# Side-chain swaps in a minibinder against an Hsp90 ATPase activator homologue domain

A tryptophan set in a loop is the landmark of this site, which also takes in strands and helices bearing aromatic and acidic side chains. The target is the Activator of Hsp90 ATPase homologue 1/2-like C-terminal domain-containing protein from the Microgenomates group, and the binder is an 86-residue minibinder.

Target sequence: MRQTYLINSPISKVWKALVDPKQIDAWGGGPSKMSDEVGFKFTLWGSQIFGKNLLVSKHKKLVQEWWSGKDRWDEPSTTTFSLSEENGKTKLELVHENVPEKNAKDINSGWKDFYLGPLKQLLEQK

Starting binder: MSRRARRRLYRARPRRLIRVLRRYAREAGQPDLFEGVTEESLRNEDSVRRISRAIRSLEEARRLAGFFWQTALYTLRTVSERLRRQ

Modelled complex:
Amino acid sequence: MRQTYLINSPISKVWKALVDPKQIDAWGGGPSKMSDEVGFKFTLWGSQIFGKNLLVSKHKKLVQEWWSGKDRWDEPSTTTFSLSEENGKTKLELVHENVPEKNAKDINSGWKDFYLGPLKQLLEQK
Amino acid sequence: MSRRARRRLYRARPRRLIRVLRRYAREAGQPDLFEGVTEESLRNEDSVRRISRAIRSLEEARRLAGFFWQTALYTLRTVSERLRRQ
């Protein structure tokens, strides 16, 4: 699935909101463990969501393996966050792959309601 | 982060959560499921337990993935605890 956000905030602040645990906690993804290092094993919402950083290209691209603590998936899903600048704003593109089709609508709503929506809201209130 | 900025962030979370839950209920054909739920309801433990059960019922009706239904329950609990301490 794909989502695109235009965020009225510099690219460096949007990046920090994805990889800095203090920012993640501030927009509602905490308690979190996160970093900008390849191979880092992260957790979100305590340990309800967890995974690993697969590719990190600062201010450009973050690829992560994602698991849910409650779902019994045979394989992890993959998230890709891609950032670019657009007229003083940041364009953030999400691609979420290897998600069962039966869950796709609810996962799409969850990204907006609990992750990237709150992230955008935090950054634009400053 | 200033005290004022932290306060605004937390207030937005309760109202946003209630709006999201009401939208989910409407989409599931249960528009009245969260009727009467307000930010004040989140200060009451019995109300929070009832809301939590309603969220689980919506998960079954909407077939919500585990990724984000747990975040809704966690968010409700966290926001309720914060509001009860104010």
């Amino acid at each position: 699935m794909r989502q695109t956000y235009l965020i009225n905030s510099p690219i460096s602040k949007v990046w920090k909101a994805l990889v800095d645990p203090k920012q993640i906690d501030a927009w509602g993804g905490g308690p979190s463990k996160m970093s900008d290092e390849v191979g880092f094993k992260f957790t979100l919402w305590g340990s309800q969501i967890f995974g690993k950083n697969l590719l990190v290209s600062k201010h450009k691209k973050l690829v992560q393996e994602w698991w849910s603590g409650k779902d019994r998936w045979d394989e992890p899903s993959t998230t890709t966050f891609s950032l670019s600048e657009e007229n003083g704003k940041t364009k953030l593109e999400l691609v979420h792959e290897n998600v069962p089709e039966k869950n796709a609508k609810d996962i799409n709503s969850g990204w907006k309601d609990f992750y990237l929506g709150p992230l955008k809201q935090l950054l634009e209130q400053k | 982060m200033s005290r004022r900025a932290r306060r605004r962030l937390y207030r937005a979370r309760p109202r946003r959560l209630i709006r999201v839950l009401r939208r989910y209920a409407r989409e599931a054909g249960q528009p009245d499921l969260f009727e009467g739920v307000t930010e004040e309801s989140l200060r009451n433990e019995d109300s929070v337990r009832r809301i939590s059960r309603a969220i689980r019922s919506l998960e079954e009706a909407r077939r919500l993935a585990g990724f984000f239904w747990q975040t809704a329950l966690y968010t409700l609990r966290t926001v309720s605890e914060r509001l009860r301490r104010q």

All structures and binding effects here are model predictions, not experimental measurements. Each candidate is compared with the incumbent, the best design so far, and replaces it only by ranking higher. Swaps are always in the binder, and target residues are identified as such.

## Threonine 71 to valine

With valine at position 71 in helix 5, the candidate ranks higher and becomes the incumbent. The starting design has no confident placement on the target, whereas Val71 nestles against target Trp45, Ile49 and Phe114. Valine exchanges threonine's hydroxyl for a methyl, which probably suits these nonpolar neighbours.

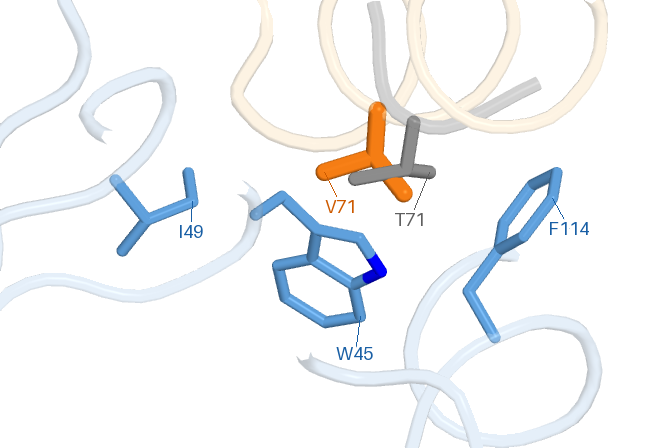
Threonine 71 to valine beside target Trp45, Ile49 and Phe114, with the old side chain gray, the new one orange and target residues blue. The close-ups each come from a single predicted structure, whose polar contacts are dashed; the discussion ignores those that don't recur across predictions.

## Tyrosine 74 to asparagine

Asparagine at 74, a turn further along, makes the modelled interface deteriorate. Tyr74 lies against target Pro31, Trp45 and Gln48, while Asn74 only grazes target Gly30 and Trp45. A short polar amide seems a poor cover for this surface.

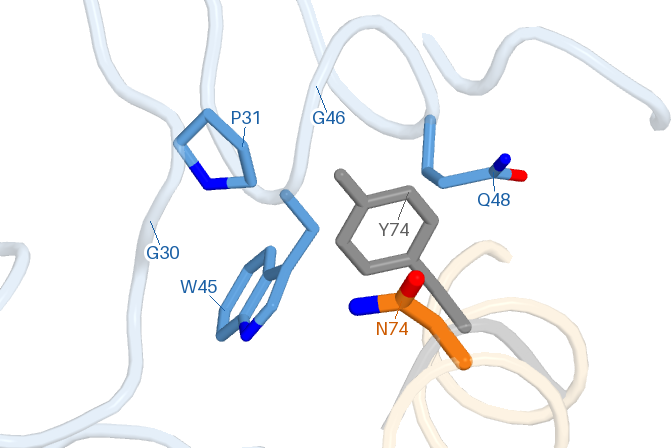
Tyrosine 74 to asparagine near target Gly30, Pro31, Trp45 and Gln48.

## Phenylalanine 67 to aspartate and threonine 75 to aspartate

This pair of helix 5 aspartates ranks lower. Phe67 spreads across a patch including target Ile49, Trp66, Trp73 and Ile107. Asp67 keeps only the last of these, though it hydrogen-bonds to target Asn103 and, through its backbone, Ser68. Position 75 touches target Phe114 either way. Placing charge against nonpolar groups may be costly at either position.

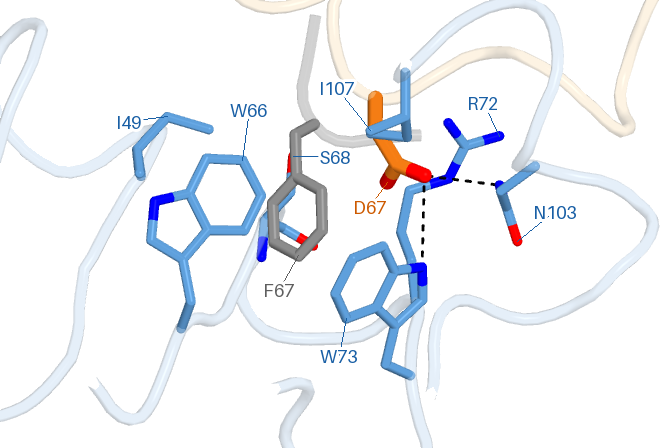
Phenylalanine 67 to aspartate among target Ile49, Trp66, Ser68, Asn103 and Ile107.

## Methionine 1 to alanine and phenylalanine 67 to threonine

With alanine at 1 and threonine at 67, the modelled interface improves, and both swaps carry forward. Ala1 gives up methionine's contact with target Leu122. Thr67 covers less than the ring does, but stays against target Ile49, hydrogen-bonds to target Ser68 and adds a backbone bond to target Asp106. Neither swap is isolated, but position 67 evidently need not be aromatic.

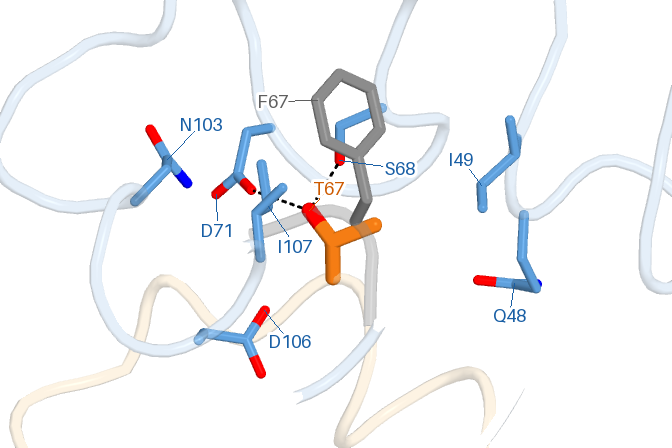
Phenylalanine 67 to threonine near target Ile49, Ser68 and Asp106.

## Alanine 72 to phenylalanine

Enlarging residue 72 in helix 5 to phenylalanine gives a lower-ranking candidate. Both side chains meet target Phe114, so the ring finds no new partner, and binder Arg13 loses a hydrogen bond to the backbone of target Asp25. The extra bulk may disturb how the helix sits.

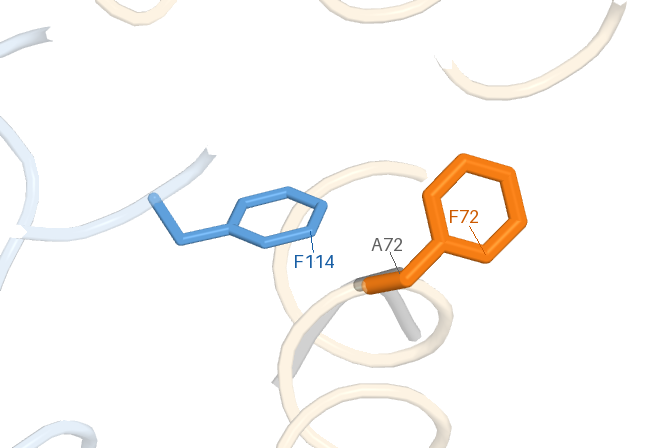
Alanine 72 to phenylalanine beside target Phe114.

## Glycine 66 to serine and tyrosine 74 to isoleucine

Serine 66 and isoleucine 74 together rank higher, giving a new incumbent. Ser66 rests on target Asp106, which glycine only brushes. Ile74 loses target Pro31 but holds Trp45 and adds Gln48. Unlike asparagine, isoleucine offers a hydrophobic surface to the tryptophan, although the gain could come from either swap.

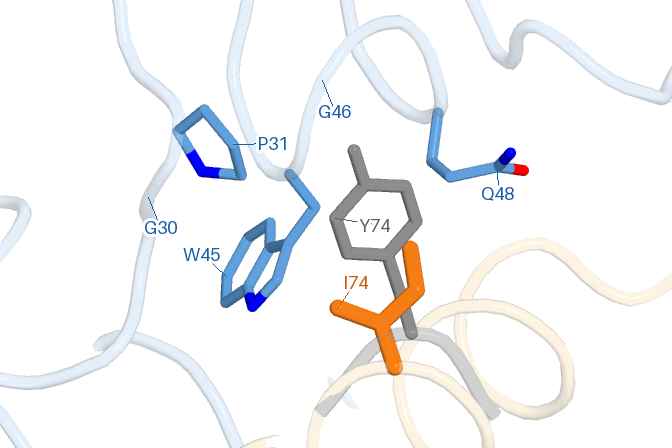
Tyrosine 74 to isoleucine near target Pro31, Trp45 and Gln48.

## Arginine 13 to glutamine and leucine 17 to glutamate

The modelled interface deteriorates when helix 2 takes glutamine at 13 and glutamate at 17. Arg13 hydrogen-bonds to target Gln121 and Gln125, and Gln13 keeps only the first. Leu17 leans on target Phe114, which Glu17 hardly reaches. A carboxylate is a plausible mismatch for that ring, but the two effects cannot be separated.

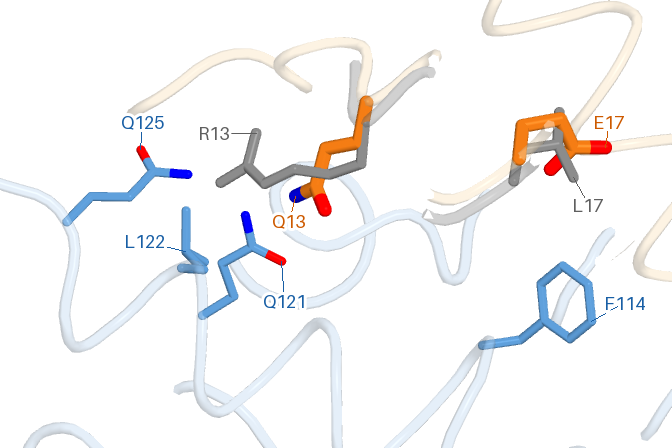
Arginine 13 to glutamine and leucine 17 to glutamate near target Phe114, Gln121 and Gln125.

## Threonine 67 to alanine and valine 71 to threonine

Alanine at 67, with threonine restored at 71, ranks far lower. Ala67 still touches target Ile49 and Ser68, but bonds to the serine through its backbone, having no hydroxyl. Thr71 keeps target Trp45 and loses Phe114. Given the first candidate, losing valine probably explains at least part of the drop.

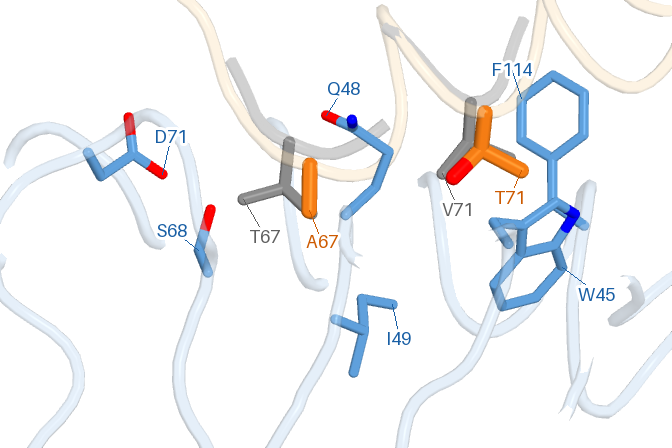
Threonine 67 to alanine and valine 71 to threonine near target Trp45, Ile49, Ser68 and Phe114.

## Arginine 6 to glutamate and phenylalanine 68 to tyrosine

Glutamate at 6 in helix 1 and tyrosine at 68 in helix 5 make the modelled interface deteriorate sharply. Arg6 lies against target Asp25, whereas Glu6 has no lasting contact, perhaps through charge repulsion. Tyr68 retains target Ile49, Ile107, Gly110 and Phe114 but loses Trp45 and Trp66. Its hydroxyl may also fit poorly in these nonpolar surroundings.

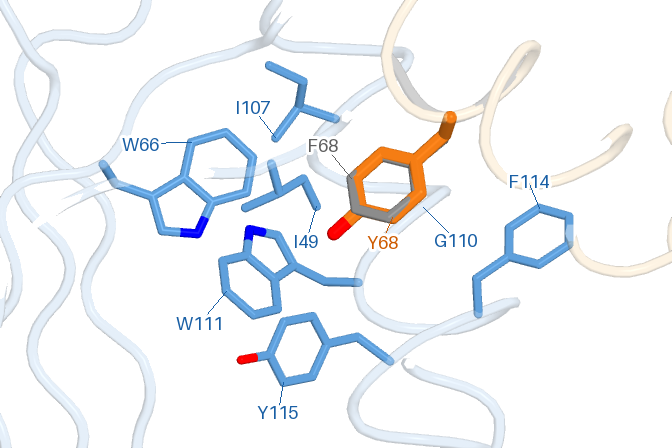
Phenylalanine 68 to tyrosine among target Ile49, Trp66, Ile107, Gly110 and Phe114.

## Phenylalanine 68 to methionine

Methionine at 68 ranks higher and is kept. It touches only target Asp106 and Ile107, abandoning the aromatic neighbours of Phe68, so local contacts do not explain the gain. In helix 2, however, binder Arg16 gains a bond to the backbone of target Lys112, and binder Tyr24 meets target Phe114. The flexible side chain may let the whole binder settle differently.

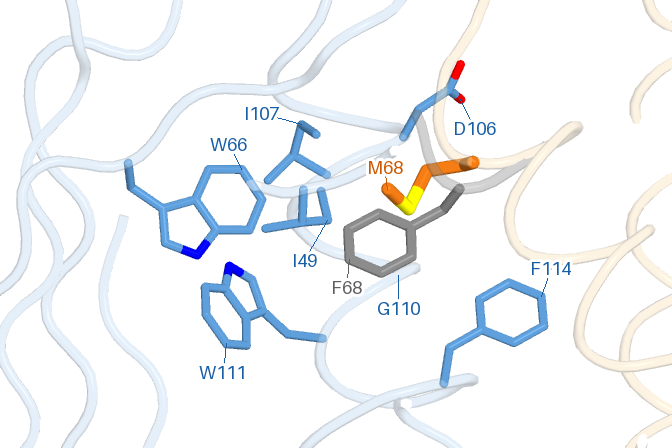
Phenylalanine 68 to methionine near target Asp106, Ile107 and Phe114.

## Arginine 16 to glutamate

The candidate with glutamate at 16 in helix 2 ranks far lower. Arg16 stretches over target Gly117 and Pro118 and hydrogen-bonds to target Gln121 and the Lys112 backbone. Glu16 holds none of these contacts, probably because it is shorter and cannot donate hydrogen bonds.

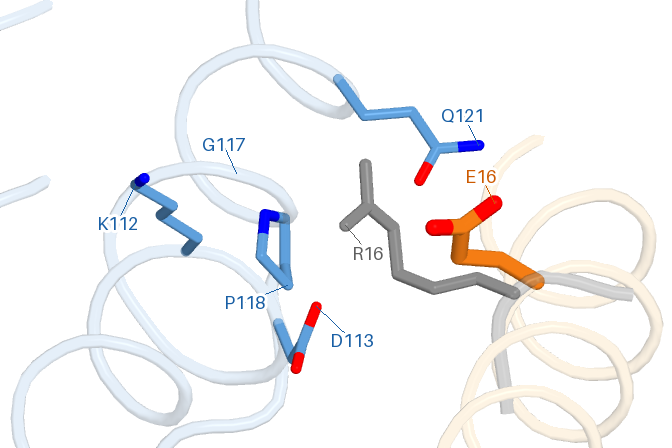
Arginine 16 to glutamate near target Lys112, Gly117, Pro118 and Gln121.

## Arginine 11 to glutamine and alanine 72 to isoleucine

With glutamine at loop position 11 and isoleucine at 72, the modelled interface deteriorates markedly. Gln11 loses arginine's faint contact with target Gln125 and Lys126. Ile72, like alanine, meets only target Phe114. Crowding would fit the earlier phenylalanine result, but the loop swap may also contribute.

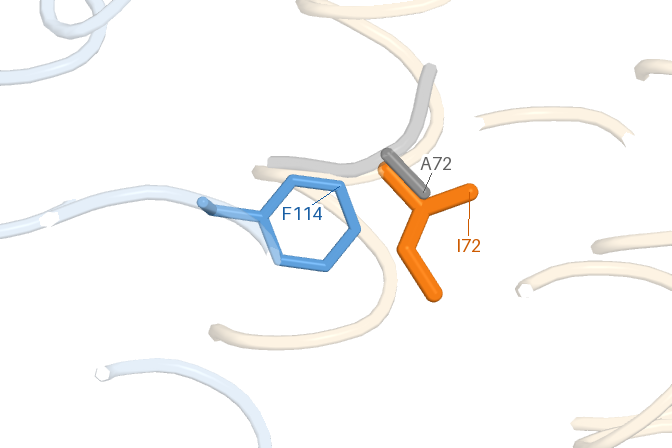
Alanine 72 to isoleucine beside target Phe114.

## Arginine 62 to serine and arginine 82 to tyrosine

Serine at 62 in helix 4, paired with tyrosine at 82 in helix 5, ranks lower. Ser62 cannot maintain arginine's salt bridge to target Asp106. Tyr82 loses the hydrogen bonds to the backbone of target Asp25 and Ala26. Either lost anchor could account for the decline.

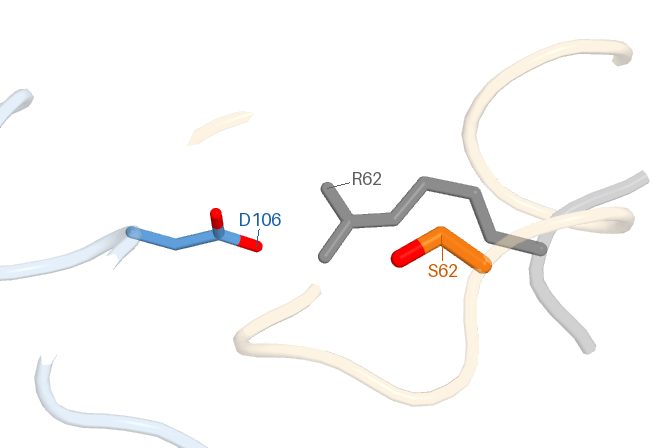
Arginine 62 to serine beside target Asp106.

## Arginine 23 to leucine

Leucine at 23 in helix 2 ranks far lower. Arg23 forms a salt bridge with target Asp113, and without it the model cannot place the binder confidently. This charge pair likely helps fix the binder's orientation.

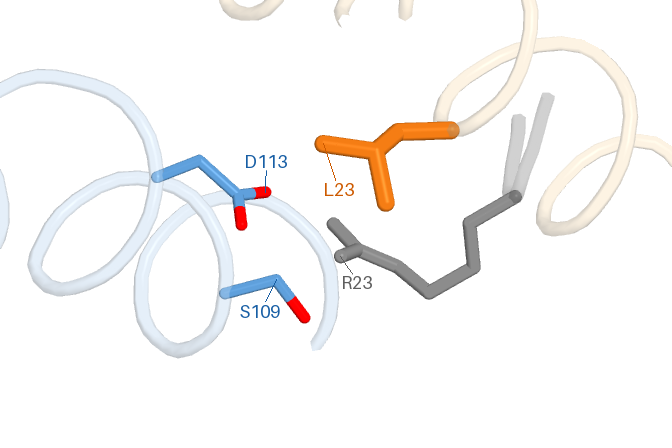
Arginine 23 to leucine near target Ser109 and Asp113, with the variant laid onto the earlier design's pose.

## Arginine 11 to glutamate

Glutamate at 11 alone makes the modelled interface deteriorate steeply. Arg11 only skims target Gln125 and Lys126, and Glu11 has no persistent partner. So small a contact change does not explain the drop, but the result suggests that losing this arginine also mattered in the glutamine candidate.

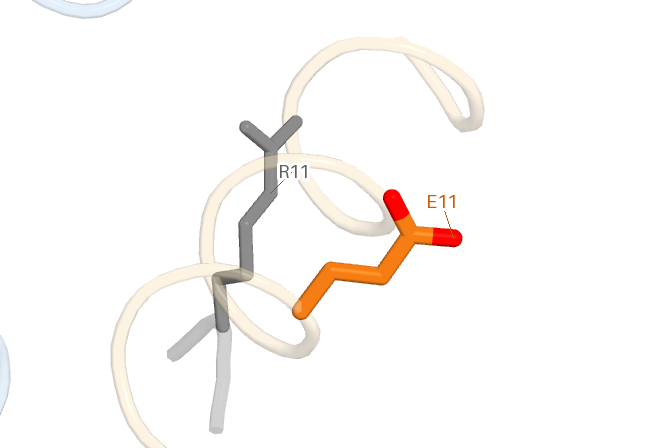
Arginine 11 to glutamate, with the old binder laid onto the new pose and no target residue close enough to draw.

## Tyrosine 10 to asparagine and arginine 13 to leucine

The modelled interface improves with asparagine at 10 and leucine at 13, and both are retained. Loop residue Tyr10 merely rests on target Ala26. Asn10 forms a backbone-to-backbone hydrogen bond with that alanine, touches target Trp27 and Leu122, and bonds to target Gln121 and the Pro118 backbone. Leu13 trades arginine's contacts with target Gln121, Leu122 and Gln125 for Pro118, while the backbones of binder Leu9 and Arg11 bond to target Gln125. The pair appears to seat the loop more closely, though neither swap is tested alone.

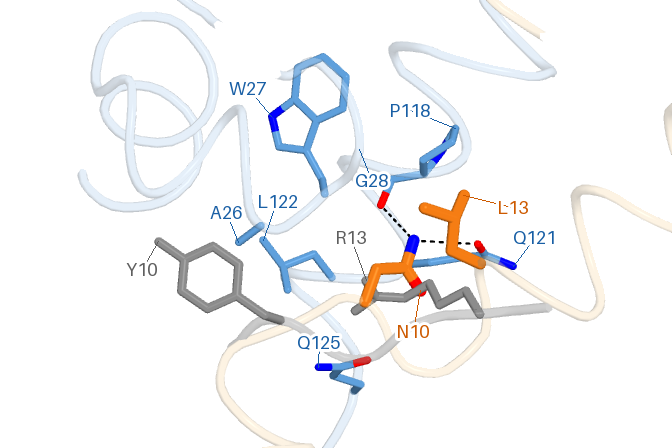
Tyrosine 10 to asparagine and arginine 13 to leucine near target Ala26, Trp27, Pro118, Gln121 and Gln125, with the old binder laid onto the new pose.

## The resulting design

This last incumbent is the best overall, ranking far higher than the start, with a confidently predicted interface.

Final binder: ASRRARRRLNRALPRRLIRVLRRYAREAGQPDLFEGVTEESLRNEDSVRRISRAIRSLEEARRLASTMWQVALITLRTVSERLRRQ

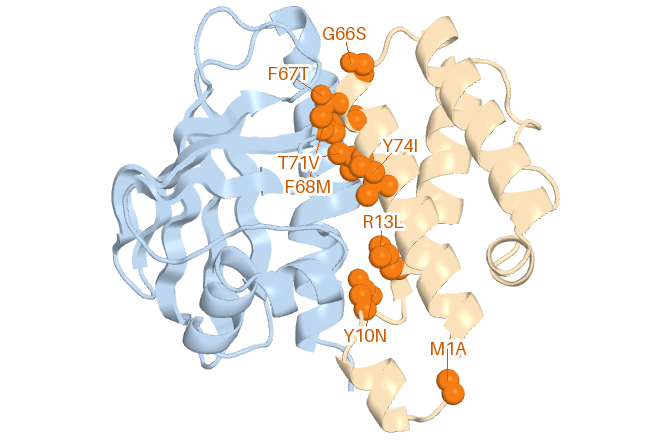
The final complex, with the target pale blue, the binder pale orange and side chains that differ from the start as orange spheres.

## What the predictions favor

Against target Trp45 and Phe114, the predictions favor compact nonpolar side chains on binder helix 5: valine at 71, alanine at 72 and, in a paired swap, isoleucine at 74. Methionine is preferred to phenylalanine at 68, and threonine at 67 supplies a hydroxyl for target Ser68.

Around this core, they favor binder arginines: Arg23 for target Asp113, Arg16 for target Gln121 and the Lys112 backbone, and Arg11 in the loop. Arg62 at target Asp106 and Arg82 at the target Asp25 and Ala26 backbone have only joint support. So do Asn10 and Leu13, a small hydrogen-bonding residue and a nonpolar one near target Pro118.

The things to avoid are bulk at binder position 72, small polar residues at 71 or 74, and new acidic side chains at the interface, since every candidate that adds one ranks lower.